A surface that mixes acidic, basic and greasy side chains poses an awkward problem: a binder has to cover the nonpolar parts without stripping water from charges it cannot pair. The site considered here, formed by helices, strands and loops of a bacterial DUF718 domain-containing protein, was such a surface. The binder was a nanobody.

Target sequence: MKYSNVVKFKIKESDYDSVVEKLSQPMNFDGLLYSFVIKTGKNTCCSVGIWESESHVINARPEMITFLDSIRDGLEVLSEELGVTDPVSGPIFYEYNA

Starting nanobody: EVQLVESGGGLVQPGGSLTLSCAASGFISGFDLMAWYRQAPGKKRELVAGIFTEGKTIYMDSVKGRFTISRDNAKNSVYLQMNSLRAEDTAVYYCAAYKDFGLGFGDKYTYWGQGTLVTVSS

Structures and outcomes alike were computed rather than measured, with each change judged from a predicted interface. Numbering ran sequentially along each chain, without an antibody scheme. Each step mutated the parent, the best nanobody so far, and only an improvement replaced it. Residues below belong to the nanobody unless marked as the target's.

The first step put lysine in place of Ile58, phenylalanine in place of Tyr98 and leucine in place of Gly106. This variant seemed, in prediction, to bind less strongly than the parent. In CDR2, Lys58 traded packing against target Ser55 for a salt bridge to target Glu54. In CDR3, Phe98 still lay against target Arg61, while Leu106 merely grazed the surface. A new ion pair did not guarantee a gain.

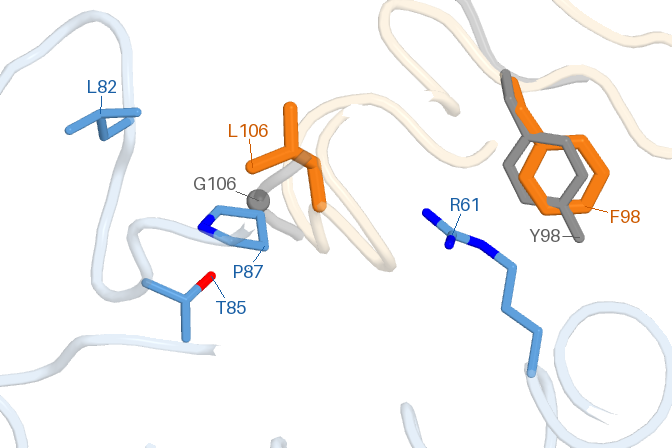
Leucine in place of Gly106 and phenylalanine in place of Tyr98, old side chains gray and new orange, with target Arg61, Leu82, Thr85 and Pro87 in blue. These views use one predicted model apiece and draw its polar contacts as dashes; some don't hold up in repeat predictions, and the text doesn't count them.

For the variant with isoleucine in place of Phe52 and serine in place of Gly102, predicted binding was far weaker than the parent's. Phe52 had rested against target Glu54, and the Gly102 backbone had hydrogen-bonded to target Ser89. The variant could not be placed reliably, so its contacts offered no explanation.

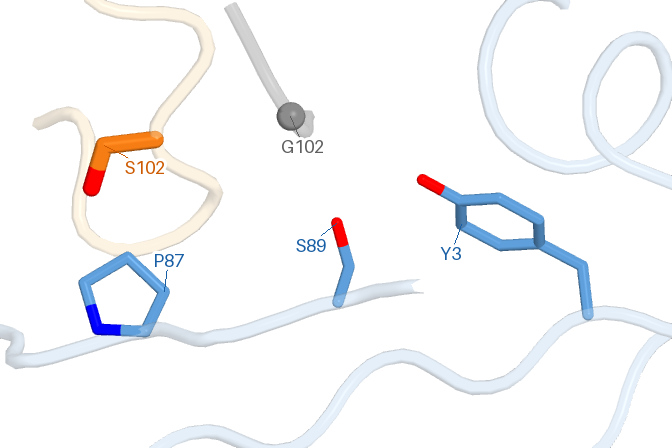
Serine in place of Gly102, overlaid on the parent's pose, near target Tyr3, Pro87 and Ser89.

With histidine in place of Tyr98, isoleucine in place of Leu103 and alanine in place of Gly104, the nanobody was expected to bind less tightly. His98 added a hydrogen bond to target Arg61 and Phe101 found new contacts, but Ile103 lost leucine's packing against target Tyr3, Val57 and Ile58. The loop had probably rearranged unfavorably.

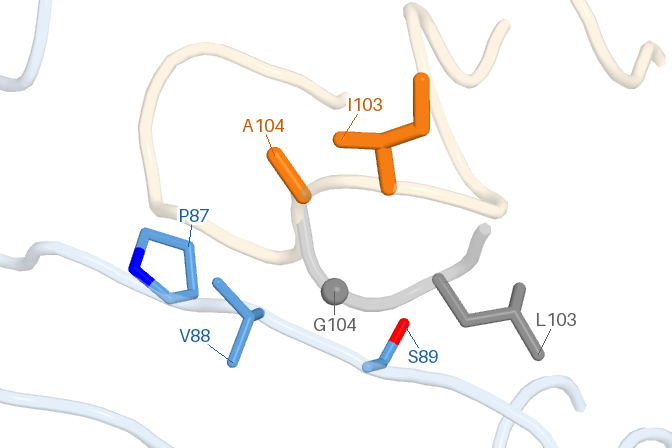
Isoleucine in place of Leu103 and alanine in place of Gly104, parent overlaid on the new pose, near target Pro87, Val88 and Ser89.

Tryptophan in place of Leu103 and alanine in place of Thr110 appeared to leave modelled binding about as strong as the parent's. Trp103 exchanged leucine's contacts for packing and a backbone hydrogen bond at target Ser89, while Ala110 lost threonine's hydrogen bond to target Arg61. Gains and losses may have cancelled.

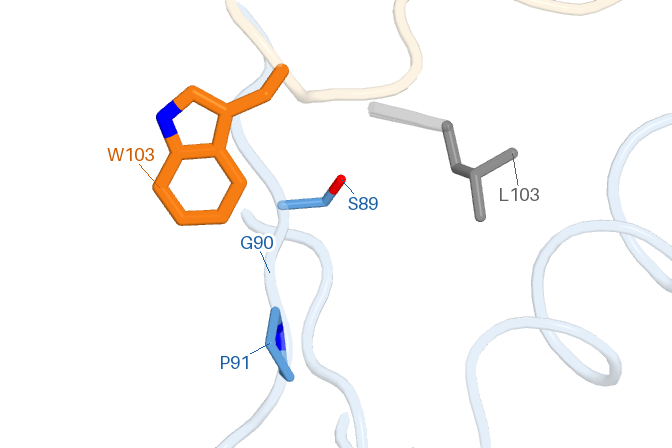
Tryptophan in place of Leu103, parent overlaid on the new pose, near target Ser89, Gly90 and Pro91.

Next came threonine in place of both Lys56 and Tyr98, and computed binding was weaker. Lys56 had formed a salt bridge with target Glu54, and Tyr98 had leaned on target Arg61. Short, neutral threonine could plausibly do neither job, though no trustworthy pose emerged to show it.

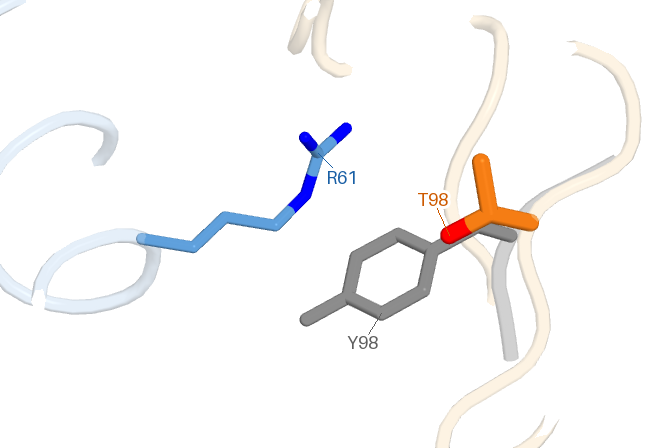
Threonine in place of Tyr98, with target Arg61.

With arginine in place of Lys56 and tyrosine in place of Gly106, the nanobody was predicted to bind more tightly, and it became the parent. Arg56 preserved the bridge to target Glu54. Where glycine had hardly reached the surface, Tyr106 packed against target Leu82 and Pro87, and its backbone hydrogen-bonded to target Arg61. These additions may explain the gain, although neither mutation was tested alone.

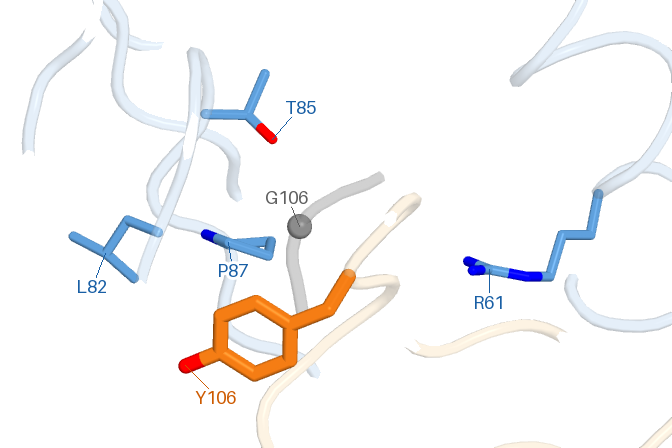
Tyrosine in place of Gly106, with target Arg61, Leu82, Thr85 and Pro87.

A variant carrying asparagine in place of Phe52 and tyrosine in place of Asp107 seemed, as modelled, to bind far less strongly. Phe52 made only glancing contact in this parent, but Asp107 lay against target Leu68 and paired with target Arg72. Losing that charge was a likely cause, left uncertain because the variant had no dependable pose.

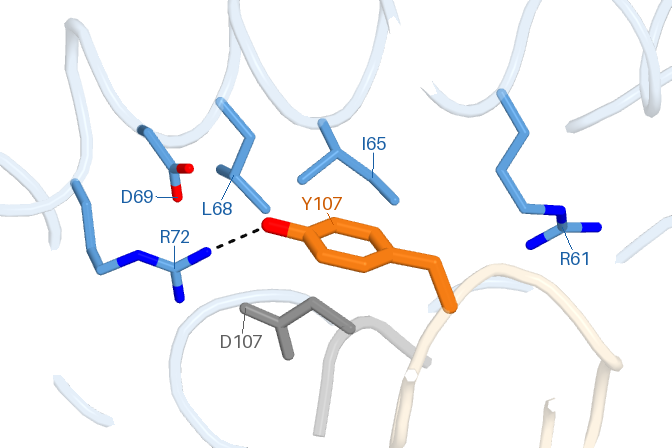
Tyrosine in place of Asp107, with target Ile65, Leu68, Asp69 and Arg72.

For tryptophan in place of Phe105 together with aspartate in place of Thr110, predicted binding was stronger, and both mutations were carried forward. Phe105 had touched target Asn5 and Arg61. The larger indole instead settled into a mostly hydrophobic pocket of target Val7, Leu23, Met27, Ser47, Met64 and Phe67, and the Trp105 backbone hydrogen-bonded to target Thr85. Asp110 turned a hydrogen bond to target Arg61 into a salt bridge. Nonpolar burial, charge pairing or both could have been responsible.

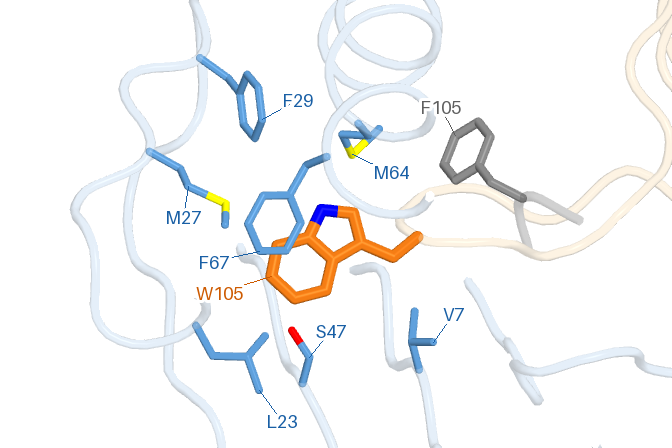
Tryptophan in place of Phe105, parent overlaid on the new pose, among target Val7, Leu23, Met27, Met64 and Phe67.

Given leucine in place of Ile58, valine in place of Tyr98 and arginine in place of Gly102, the nanobody was expected to bind far less tightly. Leu58 and Val98 kept the old packing partners. Arg102, however, lost glycine's backbone hydrogen bond to target Arg61, and Leu103 lost its own to target Ser89. Perhaps the long cationic side chain fitted this stretch of loop poorly.

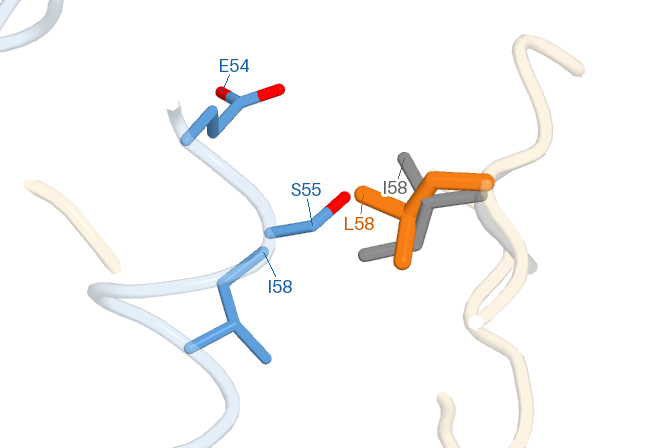
Leucine in place of nanobody Ile58, with target Glu54, Ser55 and Ile58.

Arginine in place of Phe101, asparagine in place of Gly102 and lysine in place of Tyr109 appeared to strengthen computed binding, giving a new parent. Asn102, whose amide can both donate and accept, exchanged glycine's hydrogen bond to target Arg61 for bonds to target Ser89, including its backbone. Arg101 gave up phenylalanine's packing against target Ile58, and position 109 had no persistent contact before or after. Asn102 was thus a plausible but unproven contributor.

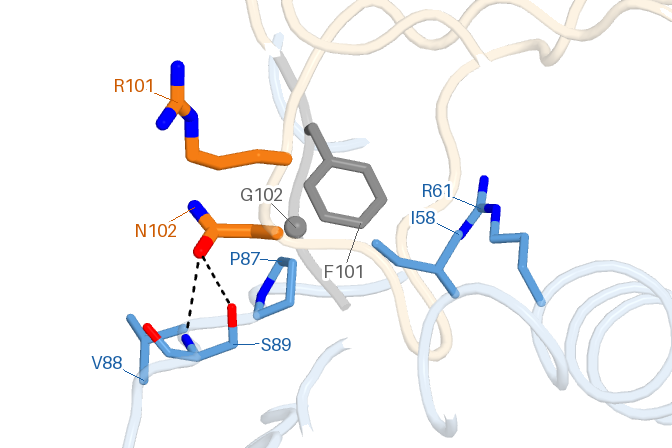
Asparagine in place of Gly102 and arginine in place of Phe101, with target Ile58, Arg61, Pro87 and Ser89.

The next variant had proline in place of Phe52 and methionine in place of Asp107, and its predicted binding was far weaker. Met107 still packed against the target but lost aspartate's salt bridge to target Arg72 and its hydrogen bonds to target Val84 and Thr85. Pro52 no longer met target Glu54, and Arg56 lost its bridge there too. Nonpolar contact apparently could not replace the polar network.

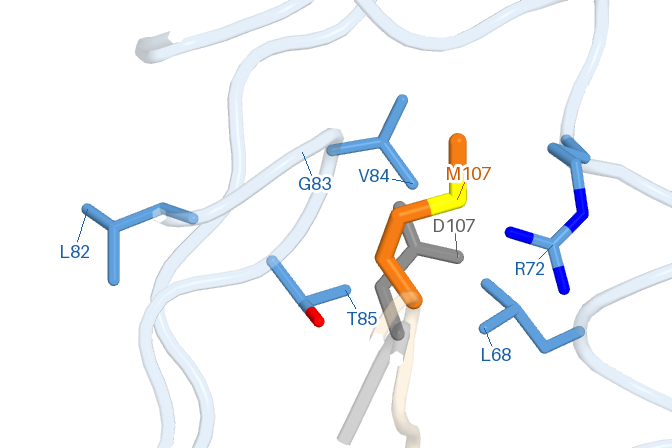
Methionine in place of Asp107, with target Leu68, Arg72, Val84 and Thr85.

With phenylalanine in place of Ile58 and tryptophan in place of Tyr98, the nanobody was expected to bind about as tightly as the parent. Phe58 covered target Ser55 and Ile58 as isoleucine had, whereas Trp98 only brushed target Arg61. Larger rings brought no evident benefit.

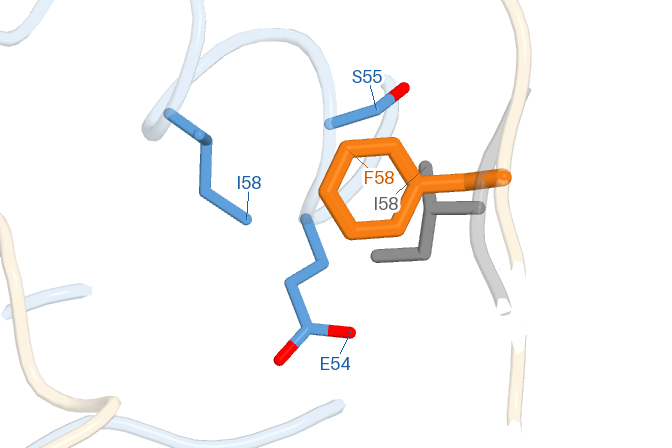
Phenylalanine in place of nanobody Ile58, with target Glu54, Ser55 and Ile58.

Leucine in place of Phe52, isoleucine in place of Asp107 and tyrosine in place of Asp110 seemed to weaken modelled binding greatly. Ile107 and Tyr110 found packing, the latter against target Ile65, but the salt bridges to target Arg72 and Arg61 were gone, and Leu52 lost touch with target Glu54. Leaving both arginines without their acidic partners was probably costly.

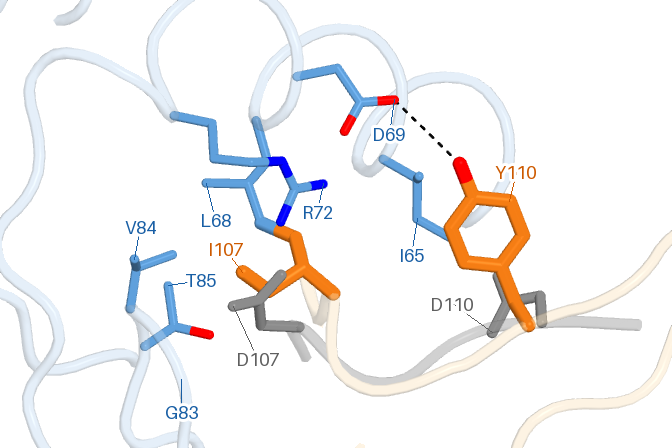
Isoleucine in place of Asp107 and tyrosine in place of Asp110, with target Ile65, Leu68, Arg72 and Val84.

For glutamate in place of Tyr98 with valine in place of Gly104, computed binding was weaker than the parent's. Glu98 gained a salt bridge to target Arg61, and Val104 reached target Asn5 and Met64. Yet glycine's backbone hydrogen bond to target Arg61 disappeared, as did the bonds from Asn102 to target Ser89. Branched valine may have disfavored a loop shape that glycine allowed.

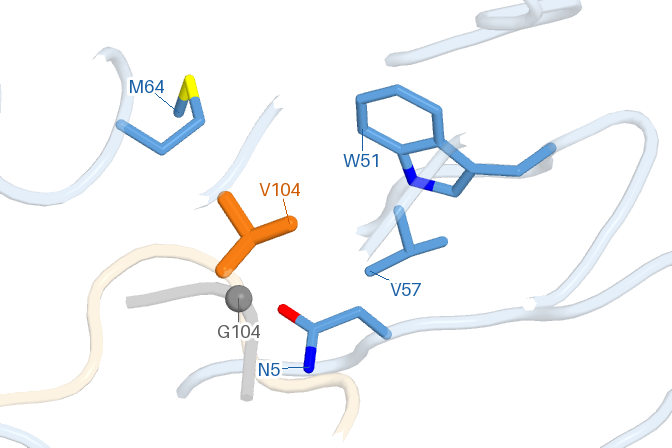
Valine in place of Gly104, with target Asn5, Trp51, Val57 and Met64.

After receiving phenylalanine in place of Ile58, arginine in place of Tyr98 and serine in place of Asp107, the nanobody was predicted to bind far less tightly. Phe58 kept the old contacts. Arg98 brought positive charge close to target Arg61, and Ser107, though still hydrogen-bonded to the target loop, lost the bridge to target Arg72. Electrostatics offered the likeliest explanation.

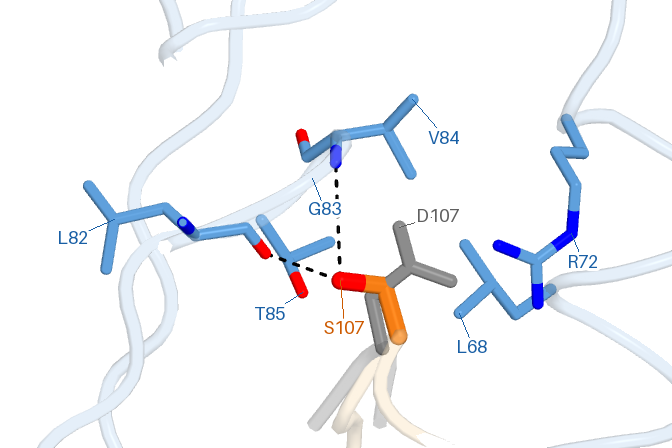
Serine in place of Asp107, with target Arg72, Leu82, Val84 and Thr85.

The variant with methionine in place of Leu33 and valine in place of Asp110 appeared, in prediction, to bind far less strongly. Met33, in CDR1, still met target Ile58. Val110 swapped the salt bridge to target Arg61 for packing against target Ile65, and packing at target Glu54 and Ser55 was lost elsewhere. The missing carboxylate was again a suspect.

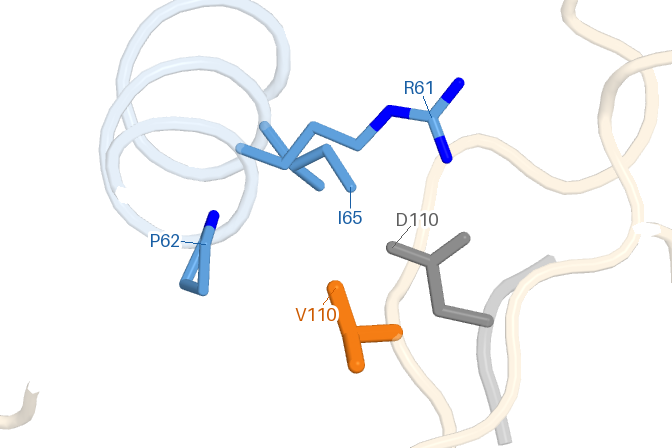
Valine in place of Asp110, with target Arg61, Pro62 and Ile65.

Phenylalanine in place of Trp105 and glycine in place of Tyr106 restored two starting residues, and modelled binding was on par with the parent's. The pocket contacts vanished, but the pose shifted: the Gly106 backbone hydrogen-bonded to target Arg72 and Leu82, and the backbones of Asp100 and Arg101 to target Arg61. These bonds may have compensated, suggesting that filling the pocket was not essential. The parent was retained.

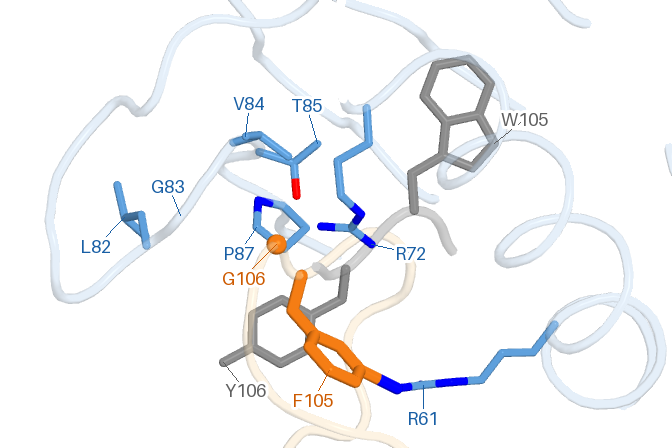
Phenylalanine in place of Trp105 and glycine in place of Tyr106, parent overlaid on the new pose, near target Arg61, Arg72, Leu82 and Thr85.

With isoleucine in place of Leu103 and alanine in place of Tyr106, the nanobody was expected to bind more tightly, and both mutations were kept. Ile103 maintained packing against target Ile58 and Arg61 and added a backbone hydrogen bond to the latter. Ala106 gave up packing against target Pro87, which Asn102 picked up, but kept its backbone bond to target Arg61, so the tyrosine ring was apparently dispensable. Trp105 left target Leu23 and gained target Phe29 and Leu68.

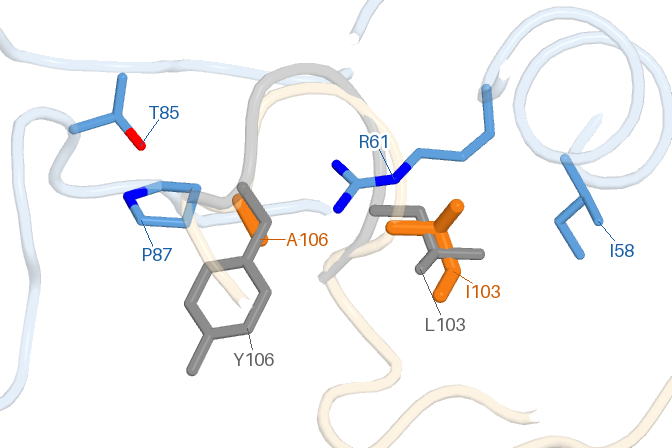
Isoleucine in place of Leu103 and alanine in place of Tyr106, with target Ile58, Arg61, Thr85 and Pro87.

This last variant was the best overall, with a confidently modelled interface and predicted binding far stronger than at the start.

Final nanobody: EVQLVESGGGLVQPGGSLTLSCAASGFISGFDLMAWYRQAPGKKRELVAGIFTEGRTIYMDSVKGRFTISRDNAKNSVYLQMNSLRAEDTAVYYCAAYKDRNIGWADKKDYWGQGTLVTVSS

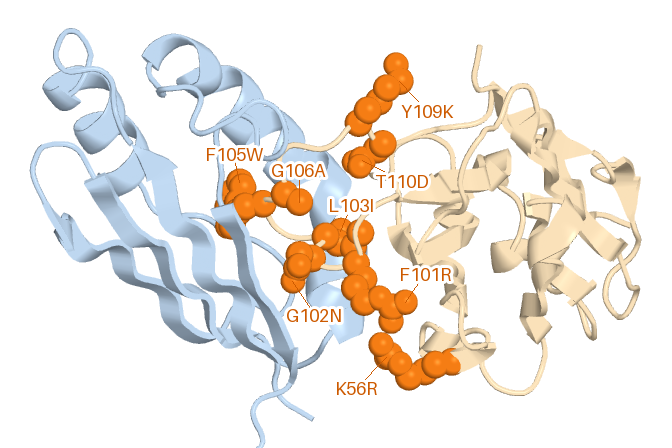
The final complex, target pale blue and nanobody pale orange, with side chains that differ from the start as orange spheres.

Although mutations always came in groups, the predictions consistently favored aspartates at 107 and 110, facing target Arg72 and Arg61. Every variant that removed either fared far worse. They also favored a CDR3 that offered its backbone to target Arg61, with isoleucine at 103, glycine at 104 and as little as alanine at 106. Asparagine at 102 suited target Ser89, and tryptophan at 105 suited the hydrophobic pocket, though a shifted pose managed without it.

Around that core, the favored design kept Phe52 and a positive charge at 56 beside target Glu54, Tyr98 against target Arg61, and Lys44 paired with target Glu63. Leu33, Tyr37, Leu47, Ile58 and Trp112 supplied nonpolar and aromatic cover for the target's helical face. The predictions argued against trading salt bridges for mere packing, replacing Phe52, enlarging Gly104, or placing arginine at 98 or 102.